# Mutating a minibinder against a mycobacterial ESX-1 secretion-associated protein

The target is an ESX-1 secretion-associated protein from Mycobacteriaceae, or possibly one domain of it. Its site is mostly helical, with many hydrophobic side chains among polar and charged ones.

Target sequence: MGTSGSVAIAPEDALKICDNLQNDTDTMRQALGRIGNTIGDLQAHSYISDTMDAFQGKFESESSPQLLKVLNRADAAVAGTREVIRVQLERQASGAQAVQRA

The starting binder has 89 residues and meets the target mainly through its second helix.

Starting sequence: DDDDDEEFEEAFEEAFELLASSDLDEEIKEETLAFLAAARHAFNLFKKFVKLLRENGGNEEVAEEIKFEWRQLFGEFVQFVKEYKKARQ

The predicted pose of the binder on its target:
């Protein structure tokens, strides 16, 4: 188990996980947009129940704005994690390079 | 840890059941379920990410920094699931 081999494998797997987390946050954002569009379509066609009326009010005034803030923070956290991993990979590459030159 | 994982899963199961039994429009249910499924998938990826860092990281400082950030993120997702449940009141 070499230092460069073990560390290089872990950062690559971590970056792949970051990609998948980004896909998840994108999916969540797209779902929020589709919910909003569907609510608008239902209003245009008068398909409103008591439950839908309560849901629409809560969604538009509270849930959607709050969820978008969480998703924006999630995107920032993914970006920050990538940067930490990128720096770790650069340190490992520099160390491996120095060992080979010796 | 196990307590956080079980609480998170319990919140998701409760939200899923409340949504399924509601009289919300079926398209709204589908898109909300898609949101919840993606959030659950992200939580499981977070757990895998933490495990991967422990198994391959000798640098505890970096691992703890990343773990702290992702724990905050997933705490926010758990809070979201709980707020969604409360929205059903």
């Amino acid at each position: 188990m070499g230092t460069s081999g073990s560390v290089a494998i872990a950062p690559e797997d971590a970056l792949k996980i970051c990609d998948n987390l980004q896909n998840d946050t994108d999916t969540m954002r797209q779902a929020l947009g589709r919910i909003g569009n569907t609510i608008g379509d239902l209003q245009a066609h008068s398909y409103i129940s008591d439950t839908m009326d309560a849901f629409q009010g809560k969604f538009e005034s509270e849930s959607s704005p709050q969820l978008l803030k969480v998703l924006n923070r999630a995107d920032a956290a993914v970006a920050g994690t990538r940067e930490v991993i990128r720096v770790q990979l650069e340190r490992q590459a520099s160390g491996a390079q120095a060992v080979q030159r010796a | 840890d196990d307590d956080d994982d079980e609480e998170f899963e319990e919140a998701f199961e409760e939200a899923f059941e409340l949504l399924a039994s509601s009289d919300l429009d079926e398209e709204i249910k589908e898109e909300t379920l898609a949101f919840l499924a993606a959030a659950r998938h992200a939580f499981n990826l977070f757990k895998k990410f933490v495990k991967l860092l422990r198994e391959n990281g000798g640098n505890e400082e970096v691992a703890e920094e990343i773990k702290f950030e992702w724990r905050q993120l997933f705490g926010e997702f758990v809070q979201f699931v709980k707020e969604y449940k409360k929205a059903r009141q």

All structures and binding effects here are model predictions, and experiments might show something different. Each candidate is compared with the parent sequence, the best design so far. Mutations are always in the binder, and the residues they contact are the target's.

## Aspartate in place of Asn56, leucine in place of Ile66, glutamine in place of Phe80

Ile66 grazes the target's Thr81, while Asn56 and Phe80 have no steady partners. This candidate is expected to hurt binding and is dropped. It cannot be placed reliably on the target, so contacts offer no explanation.

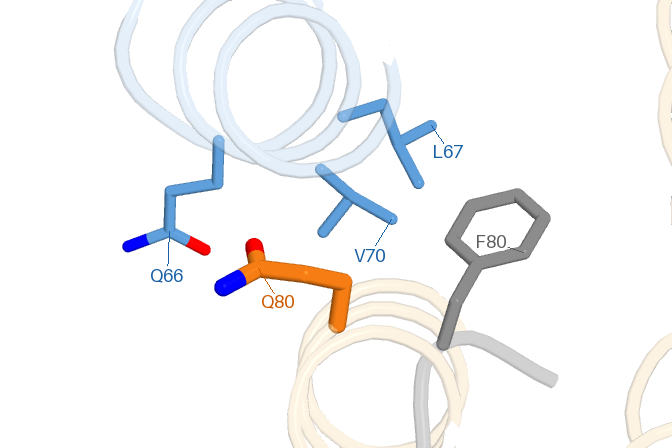
Glutamine in place of Phe80 near target Gln66, Leu67 and Val70, with the old side chain gray, the new one orange and the target blue. Each close-up shows one of several predicted models, with close polar atoms joined by dashes; a bond that most other predictions lack is treated as absent in the text.

## Aspartate in place of Glu31, tyrosine in place of Leu52, glutamine in place of Arg88

Glu31 rests against the target's Arg34 and Ile35, Leu52 brushes Ala14 and Ile17, and Arg88 has no lasting contact. The mutations are expected to help, making this the parent sequence.

Asp31 adds a salt bridge to Arg34, Tyr52 covers Ile9, Ala14 and Ile85, and Gln88 skims Thr51. The charge pair and the ring's broader hydrophobic contact may both contribute.

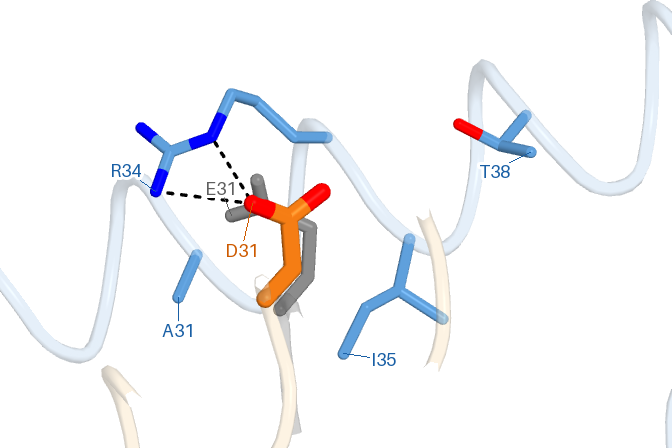
Aspartate in place of Glu31, with target Ala31, Arg34, Ile35 and Thr38.

## Methionine in place of Glu76, lysine in place of Glu83, leucine in place of Tyr84

Glu76 grazes the target's Gln66, Glu83 pairs with Lys58, and Tyr84 lies against Phe55. The set is expected to hurt badly and is discarded. No dependable binding arrangement emerges, though lysine facing lysine and the loss of an aromatic contact are plausible costs.

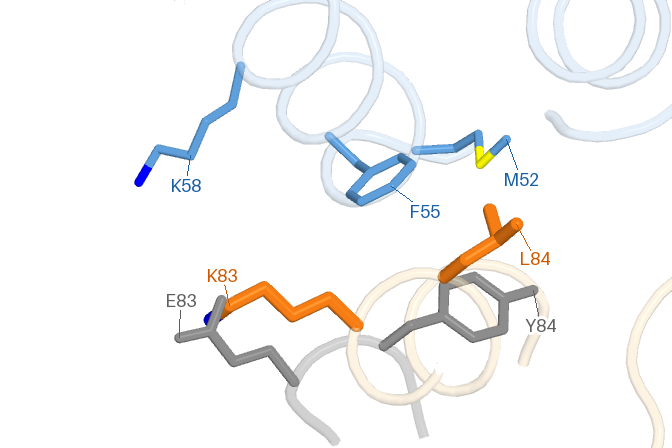
Leucine in place of Tyr84 and lysine in place of Glu83, with target Met52, Phe55 and Lys58.

## Leucine in place of Ala38, glutamine in place of Glu55

Ala38 sits against the target's Thr27, and Glu55 brushes residues 7 to 9. A large predicted loss rules this pair out.

Leu38 also reaches Met28, but binder His41 and Ala42 lose contacts with target Asp24, and the salt bridge from binder Glu65 to Arg73 disappears. The branched leucine may disturb how the helix sits.

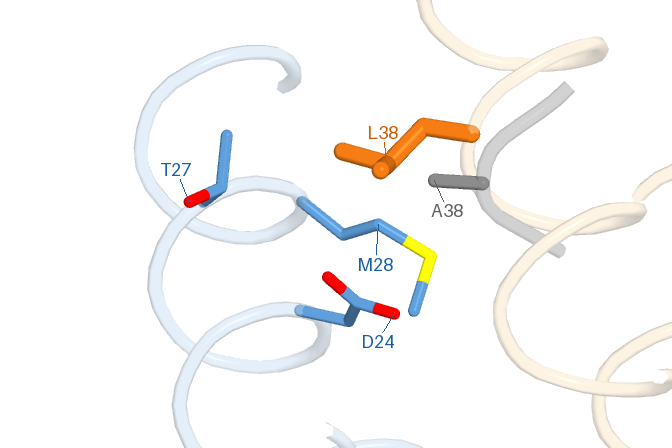
Leucine in place of Ala38, with target Asp24, Thr27 and Met28.

## Valine in place of Ala42, lysine in place of Tyr52

Ala42 nestles against the target's Asp24 with a backbone hydrogen bond, and Tyr52 covers the Ile9 patch. These mutations are expected to hurt severely, so the parent stays. The complex is too uncertain to read, but valine could crowd a close approach, and lysine brings charge to a hydrophobic surface.

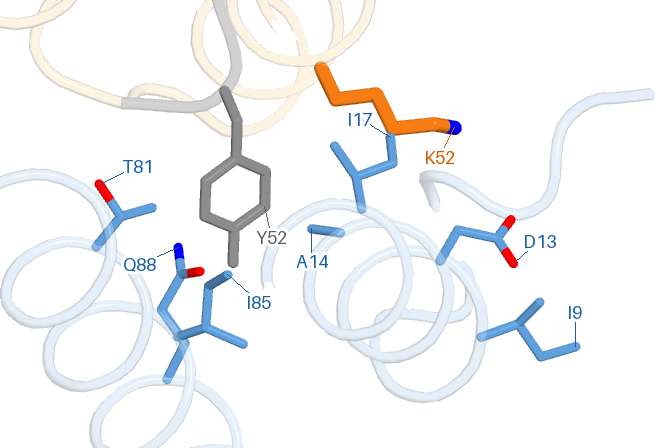
Lysine in place of Tyr52, with target Ile9, Ala14, Ile85 and neighbors.

## Serine in place of Leu45, leucine in place of Phe49

Leu45 contacts the target's Asn20 and Leu21, while Phe49 meets Cys18, Leu21, Val78 and Thr81. Here the change is expected to help, and the candidate becomes the parent sequence.

Ser45 makes only light contact, Leu49 fits against Ile17, Cys18 and Thr81, and binder Ala38 gains Asp24. Smaller side chains may let this helix settle more comfortably, though other binder contacts with Arg73 and Ala77 are lost.

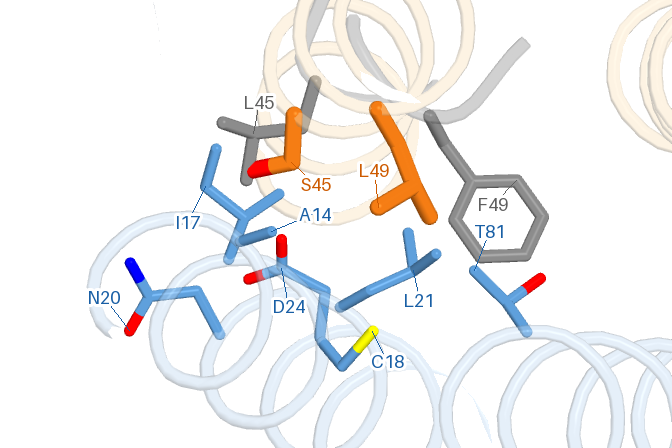
Leucine in place of Phe49 and serine in place of Leu45, with target Ile17, Cys18, Leu21 and neighbors.

## Valine in place of Phe35, arginine in place of Ala42, isoleucine in place of Phe80

Phe35 lies against the target's Met28, Leu32 and Leu67, and Ala42 holds Asp24. Phe80 now contacts Ile35, Phe55, Phe59, Ser63 and Leu67. The trio is expected to hurt greatly and is set aside.

Val35 hardly reaches its partners, Arg42 lacks the backbone hydrogen bond, and Ile80 meets only Phe55 and Lys58. Removing two rings probably leaves hydrophobic space unfilled.

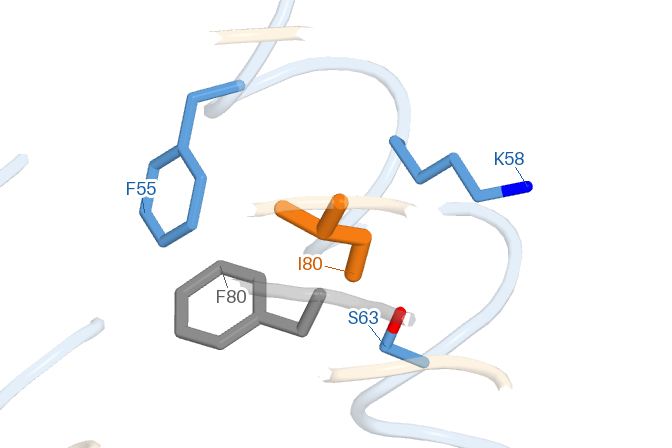
Isoleucine in place of Phe80, with target Phe55, Lys58 and Ser63 and the old binder overlaid on the new pose.

## Histidine in place of Asp31, proline in place of Ala34, glycine in place of Val62

Asp31 pairs with the target's Arg34, Ala34 skims Thr27 and Arg34, and Val62 grazes Val84. Predicted binding hardly moves, and the parent is kept.

His31 touches Arg34 without a salt bridge, suggesting that the bridge is dispensable. Proline and glycine usually weaken helices, and the contacts do not explain their tolerance here.

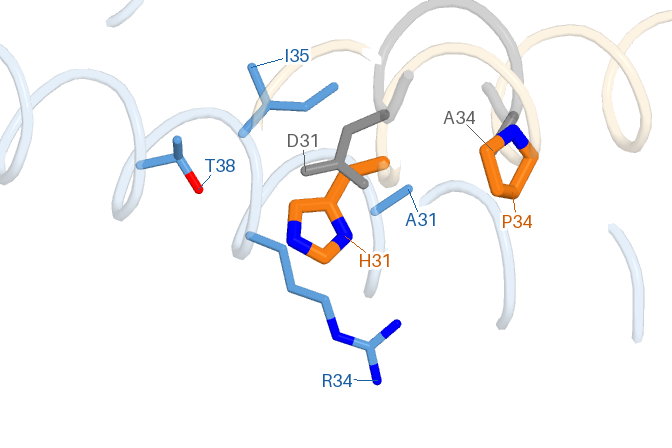
Histidine in place of Asp31 and proline in place of Ala34, with target Ala31, Arg34, Ile35 and Thr38.

## Leucine in place of Asp4, histidine in place of Ala38, phenylalanine in place of Tyr52

Asp4 has no steady partner, Ala38 meets the target's Asp24 and Thr27, and Tyr52 covers Ile9, Pro11, Ala14 and Ile85. These mutations are expected to make little difference and are not retained.

Phe52 covers the same patch plus Thr81 and Val84, so the ring seems to matter more than the hydroxyl. His38 hydrogen-bonds to Asp24, suggesting that this position can accept a larger side chain with a polar partner.

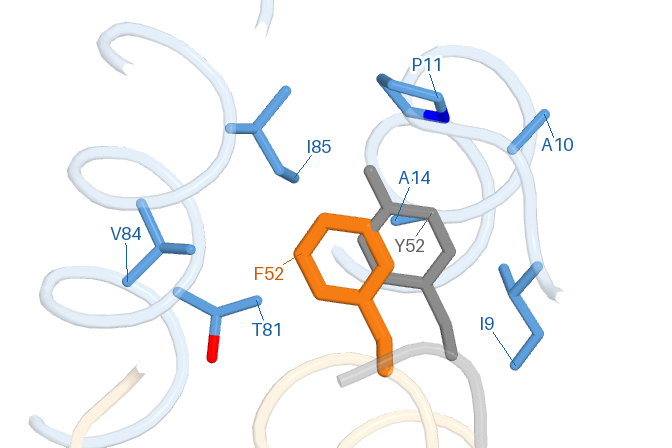
Phenylalanine in place of Tyr52, with target Ile9, Pro11, Ala14, Ile85 and neighbors.

## Glutamate in place of Lys48, phenylalanine in place of Leu49, leucine in place of Ile66

Lys48 and Leu49 share the target's Ile17, Leu49 also meets Cys18 and Thr81, and Ile66 brushes Thr81. The combination is expected to hurt, leaving the parent unchanged.

Glu48 loses Ile17, Phe49 trades Cys18 for Val84 and Ile85, and Leu66 remains in light contact. Binder Tyr52 loses Ile85, perhaps because the two rings compete.

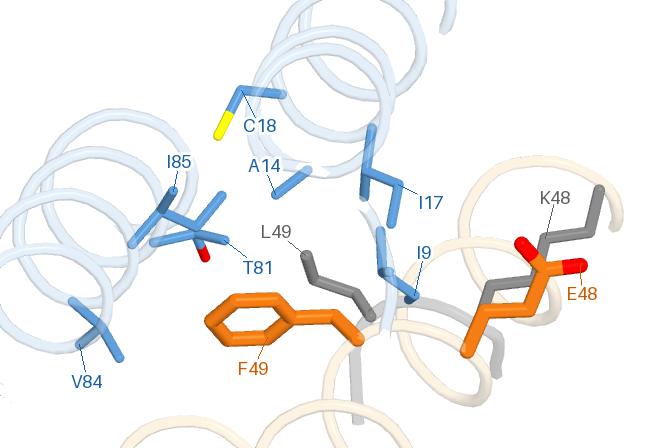
Phenylalanine in place of Leu49 and glutamate in place of Lys48, with target Ile17, Cys18, Ile85 and neighbors.

## Tyrosine in place of Phe35, glutamine in place of Leu53

Phe35 contacts the target's Met28, Leu32 and Leu67, and Leu53 rests on Thr81 and Val84. Predicted binding weakens, and neither mutation is kept.

Tyr35 loses Leu67, while Gln53 hydrogen-bonds to Thr81 but gives up Val84. Both add polar groups where nonpolar contact probably serves better.

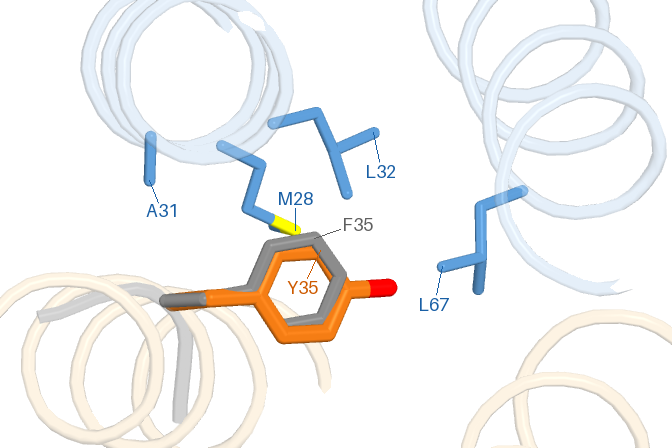
Tyrosine in place of Phe35, with target Met28, Ala31, Leu32 and Leu67.

## Asparagine in place of Asp25, phenylalanine in place of Ile28, phenylalanine in place of Trp70

Asp25 touches the target's Leu42, Ile28 meets Thr38 and Phe55, and Trp70 spans Leu21, Ala74 and Ala77. The result is expected to neither help nor hurt, so the parent stands.

Asn25 keeps Leu42, Phe28 moves to Ile35, and Phe70 meets Met28, Leu71 and Ala74. One set of hydrophobic contacts apparently substitutes for another.

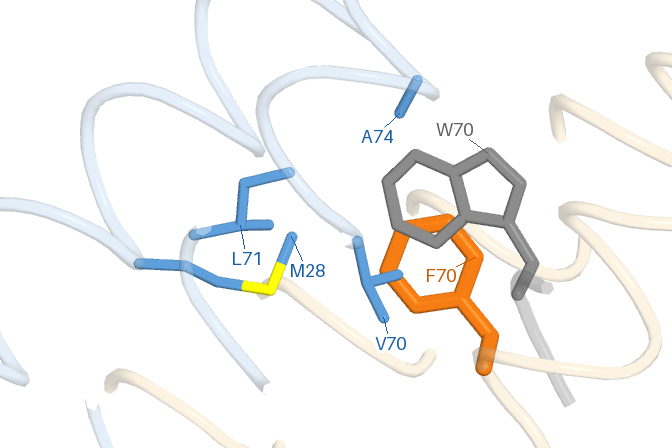
Phenylalanine in place of Trp70, with target Met28, Val70, Leu71 and Ala74 and the old binder overlaid on the new pose.

## Phenylalanine in place of Asp25, tryptophan in place of Phe35, glutamate in place of Tyr52

Asp25 borders the target's Leu42, Phe35 occupies the Met28 patch, and Tyr52 covers the Ile9 patch. This candidate is expected to hurt a great deal and is rejected.

Phe25 keeps Leu42, Trp35 trades Leu32 for Ala31, and Glu52 merely grazes Ile9. As with lysine, charge at position 52 is a likely culprit, though neither is tested alone.

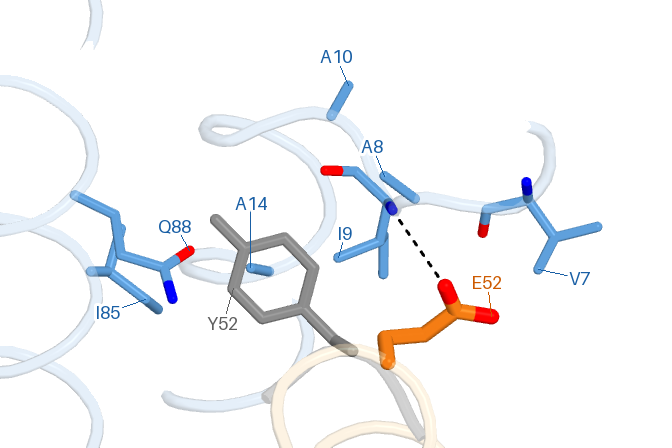
Glutamate in place of Tyr52, with target Ile9, Ala14, Ile85 and neighbors.

## Glycine in place of Ala39, glutamate in place of Ala42, alanine in place of Leu53

Ala39 brushes the target's Met28, Ala42 holds Asp24, and Leu53 contacts Thr81 and Val84. The mutations are expected to hurt and go no further.

Glu42 keeps the backbone hydrogen bond and adds one to target Thr25, but brings negative charge beside Asp24. Ala53 loses its partners and Gly39 may loosen the helix, so any of the three could contribute.

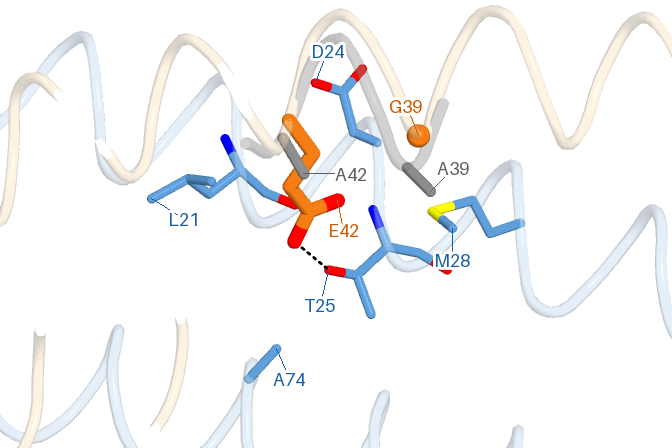
Glutamate in place of Ala42 and glycine in place of Ala39, with target Leu21, Asp24, Thr25, Met28 and Ala74.

## Arginine in place of His41, valine in place of Ile66, phenylalanine in place of Trp70

His41 hydrogen-bonds to the target's Asp24, Ile66 grazes Thr81, and Trp70 spans Leu21, Ala74 and Ala77. No clear change in binding is expected, and the parent remains.

Arg41 forms a salt bridge with Asp24, Val66 reaches Arg73 and Ala74, and Phe70 meets Met28, Val70 and Ala74. Binder Ala42 loses its hold on Asp24, possibly canceling the gains.

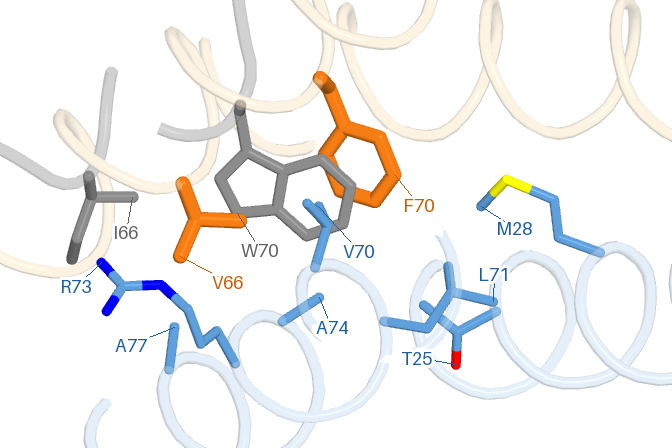
Phenylalanine in place of Trp70 and valine in place of Ile66, with target Met28, Arg73, Ala74 and neighbors and the old binder overlaid on the new pose.

## Histidine in place of Ile28, isoleucine in place of Ala39, tryptophan in place of Leu49

Ile28 meets the target's Thr38 and Phe55, Ala39 skims Met28, and Leu49 contacts Ile17, Cys18 and Thr81. Predicted binding falls sharply, and the candidate is dropped.

His28 hydrogen-bonds to Asp41 and Trp49 to Thr81, but the binder shifts and Trp49 leaves Ile17 and Cys18. As with phenylalanine, a ring at position 49 may be too bulky.

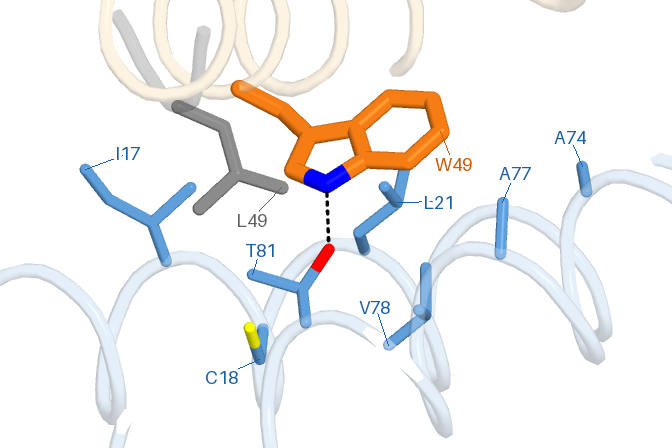
Tryptophan in place of Leu49, with target Ile17, Cys18, Leu21, Thr81 and neighbors.

## Phenylalanine in place of Ile28, leucine in place of Phe46, leucine in place of Ala63

Ile28 touches the target's Thr38 and Phe55, whereas Phe46 and Ala63 lack steady partners. These mutations are expected to help and are carried forward.

Phe28 lies against Ile35 and Ile39, Leu46 reaches Leu21, and Leu63 meets Ala77. Wider hydrophobic coverage is the likely benefit. Phe28 also appears in an earlier neutral candidate, so the leucines, or the combination, may matter more.

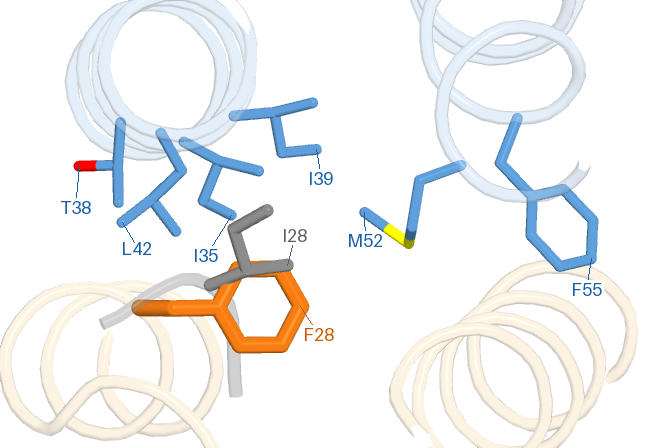
Phenylalanine in place of Ile28, with target Ile35, Thr38, Ile39, Leu42, Met52 and Phe55.

## What the predictions favor at this target

That last candidate is the best overall. It has a confidently modelled interface and is predicted to bind far better than the start, carrying Phe28, Asp31, Ser45, Leu46, Leu49, Tyr52, Leu63 and Gln88.

Final sequence: DDDDDEEFEEAFEEAFELLASSDLDEEFKEDTLAFLAAARHAFNSLKKLVKYLRENGGNEEVLEEIKFEWRQLFGEFVQFVKEYKKAQQ

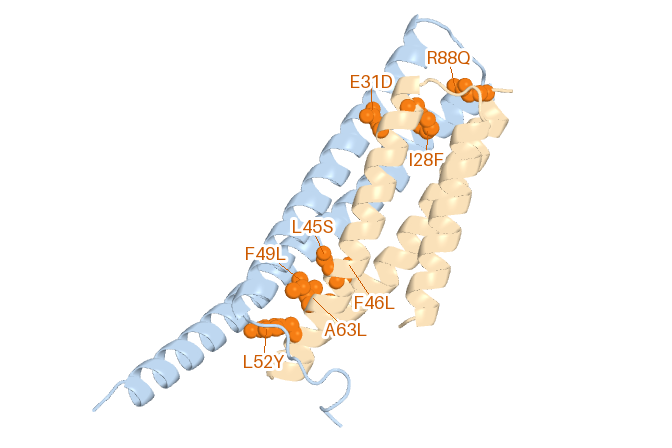
The final complex, with the target pale blue, the binder pale orange and side chains that differ from the start as orange spheres.

The predictions favor a long hydrophobic face with side chains sized to fit. Binder Phe35 suits the target's Met28, Leu32 and Leu67, and tyrosine or phenylalanine at 52 suits Ile9, Ala14 and Ile85. Binder Phe28, Phe80 and Tyr84 cover the region around target Ile35, Ile39 and Phe55, with tryptophan or phenylalanine at 70 against Ala74. Leucines at binder positions 46, 49, 53 and 63 fill in between.

Near the target's Asp24, the predictions favor small residues at binder positions 42 and 45 and a hydrogen-bond donor at 41. Acidic binder residues pair with target Arg34 and Arg73, though new polar bonds do not reliably help.

Since mutations come in groups, the warnings are inferences: avoid charge at binder position 52, rings at 49, leucine at 38, larger residues at 42, and smaller or more polar replacements for Phe35, Leu53 and Phe80.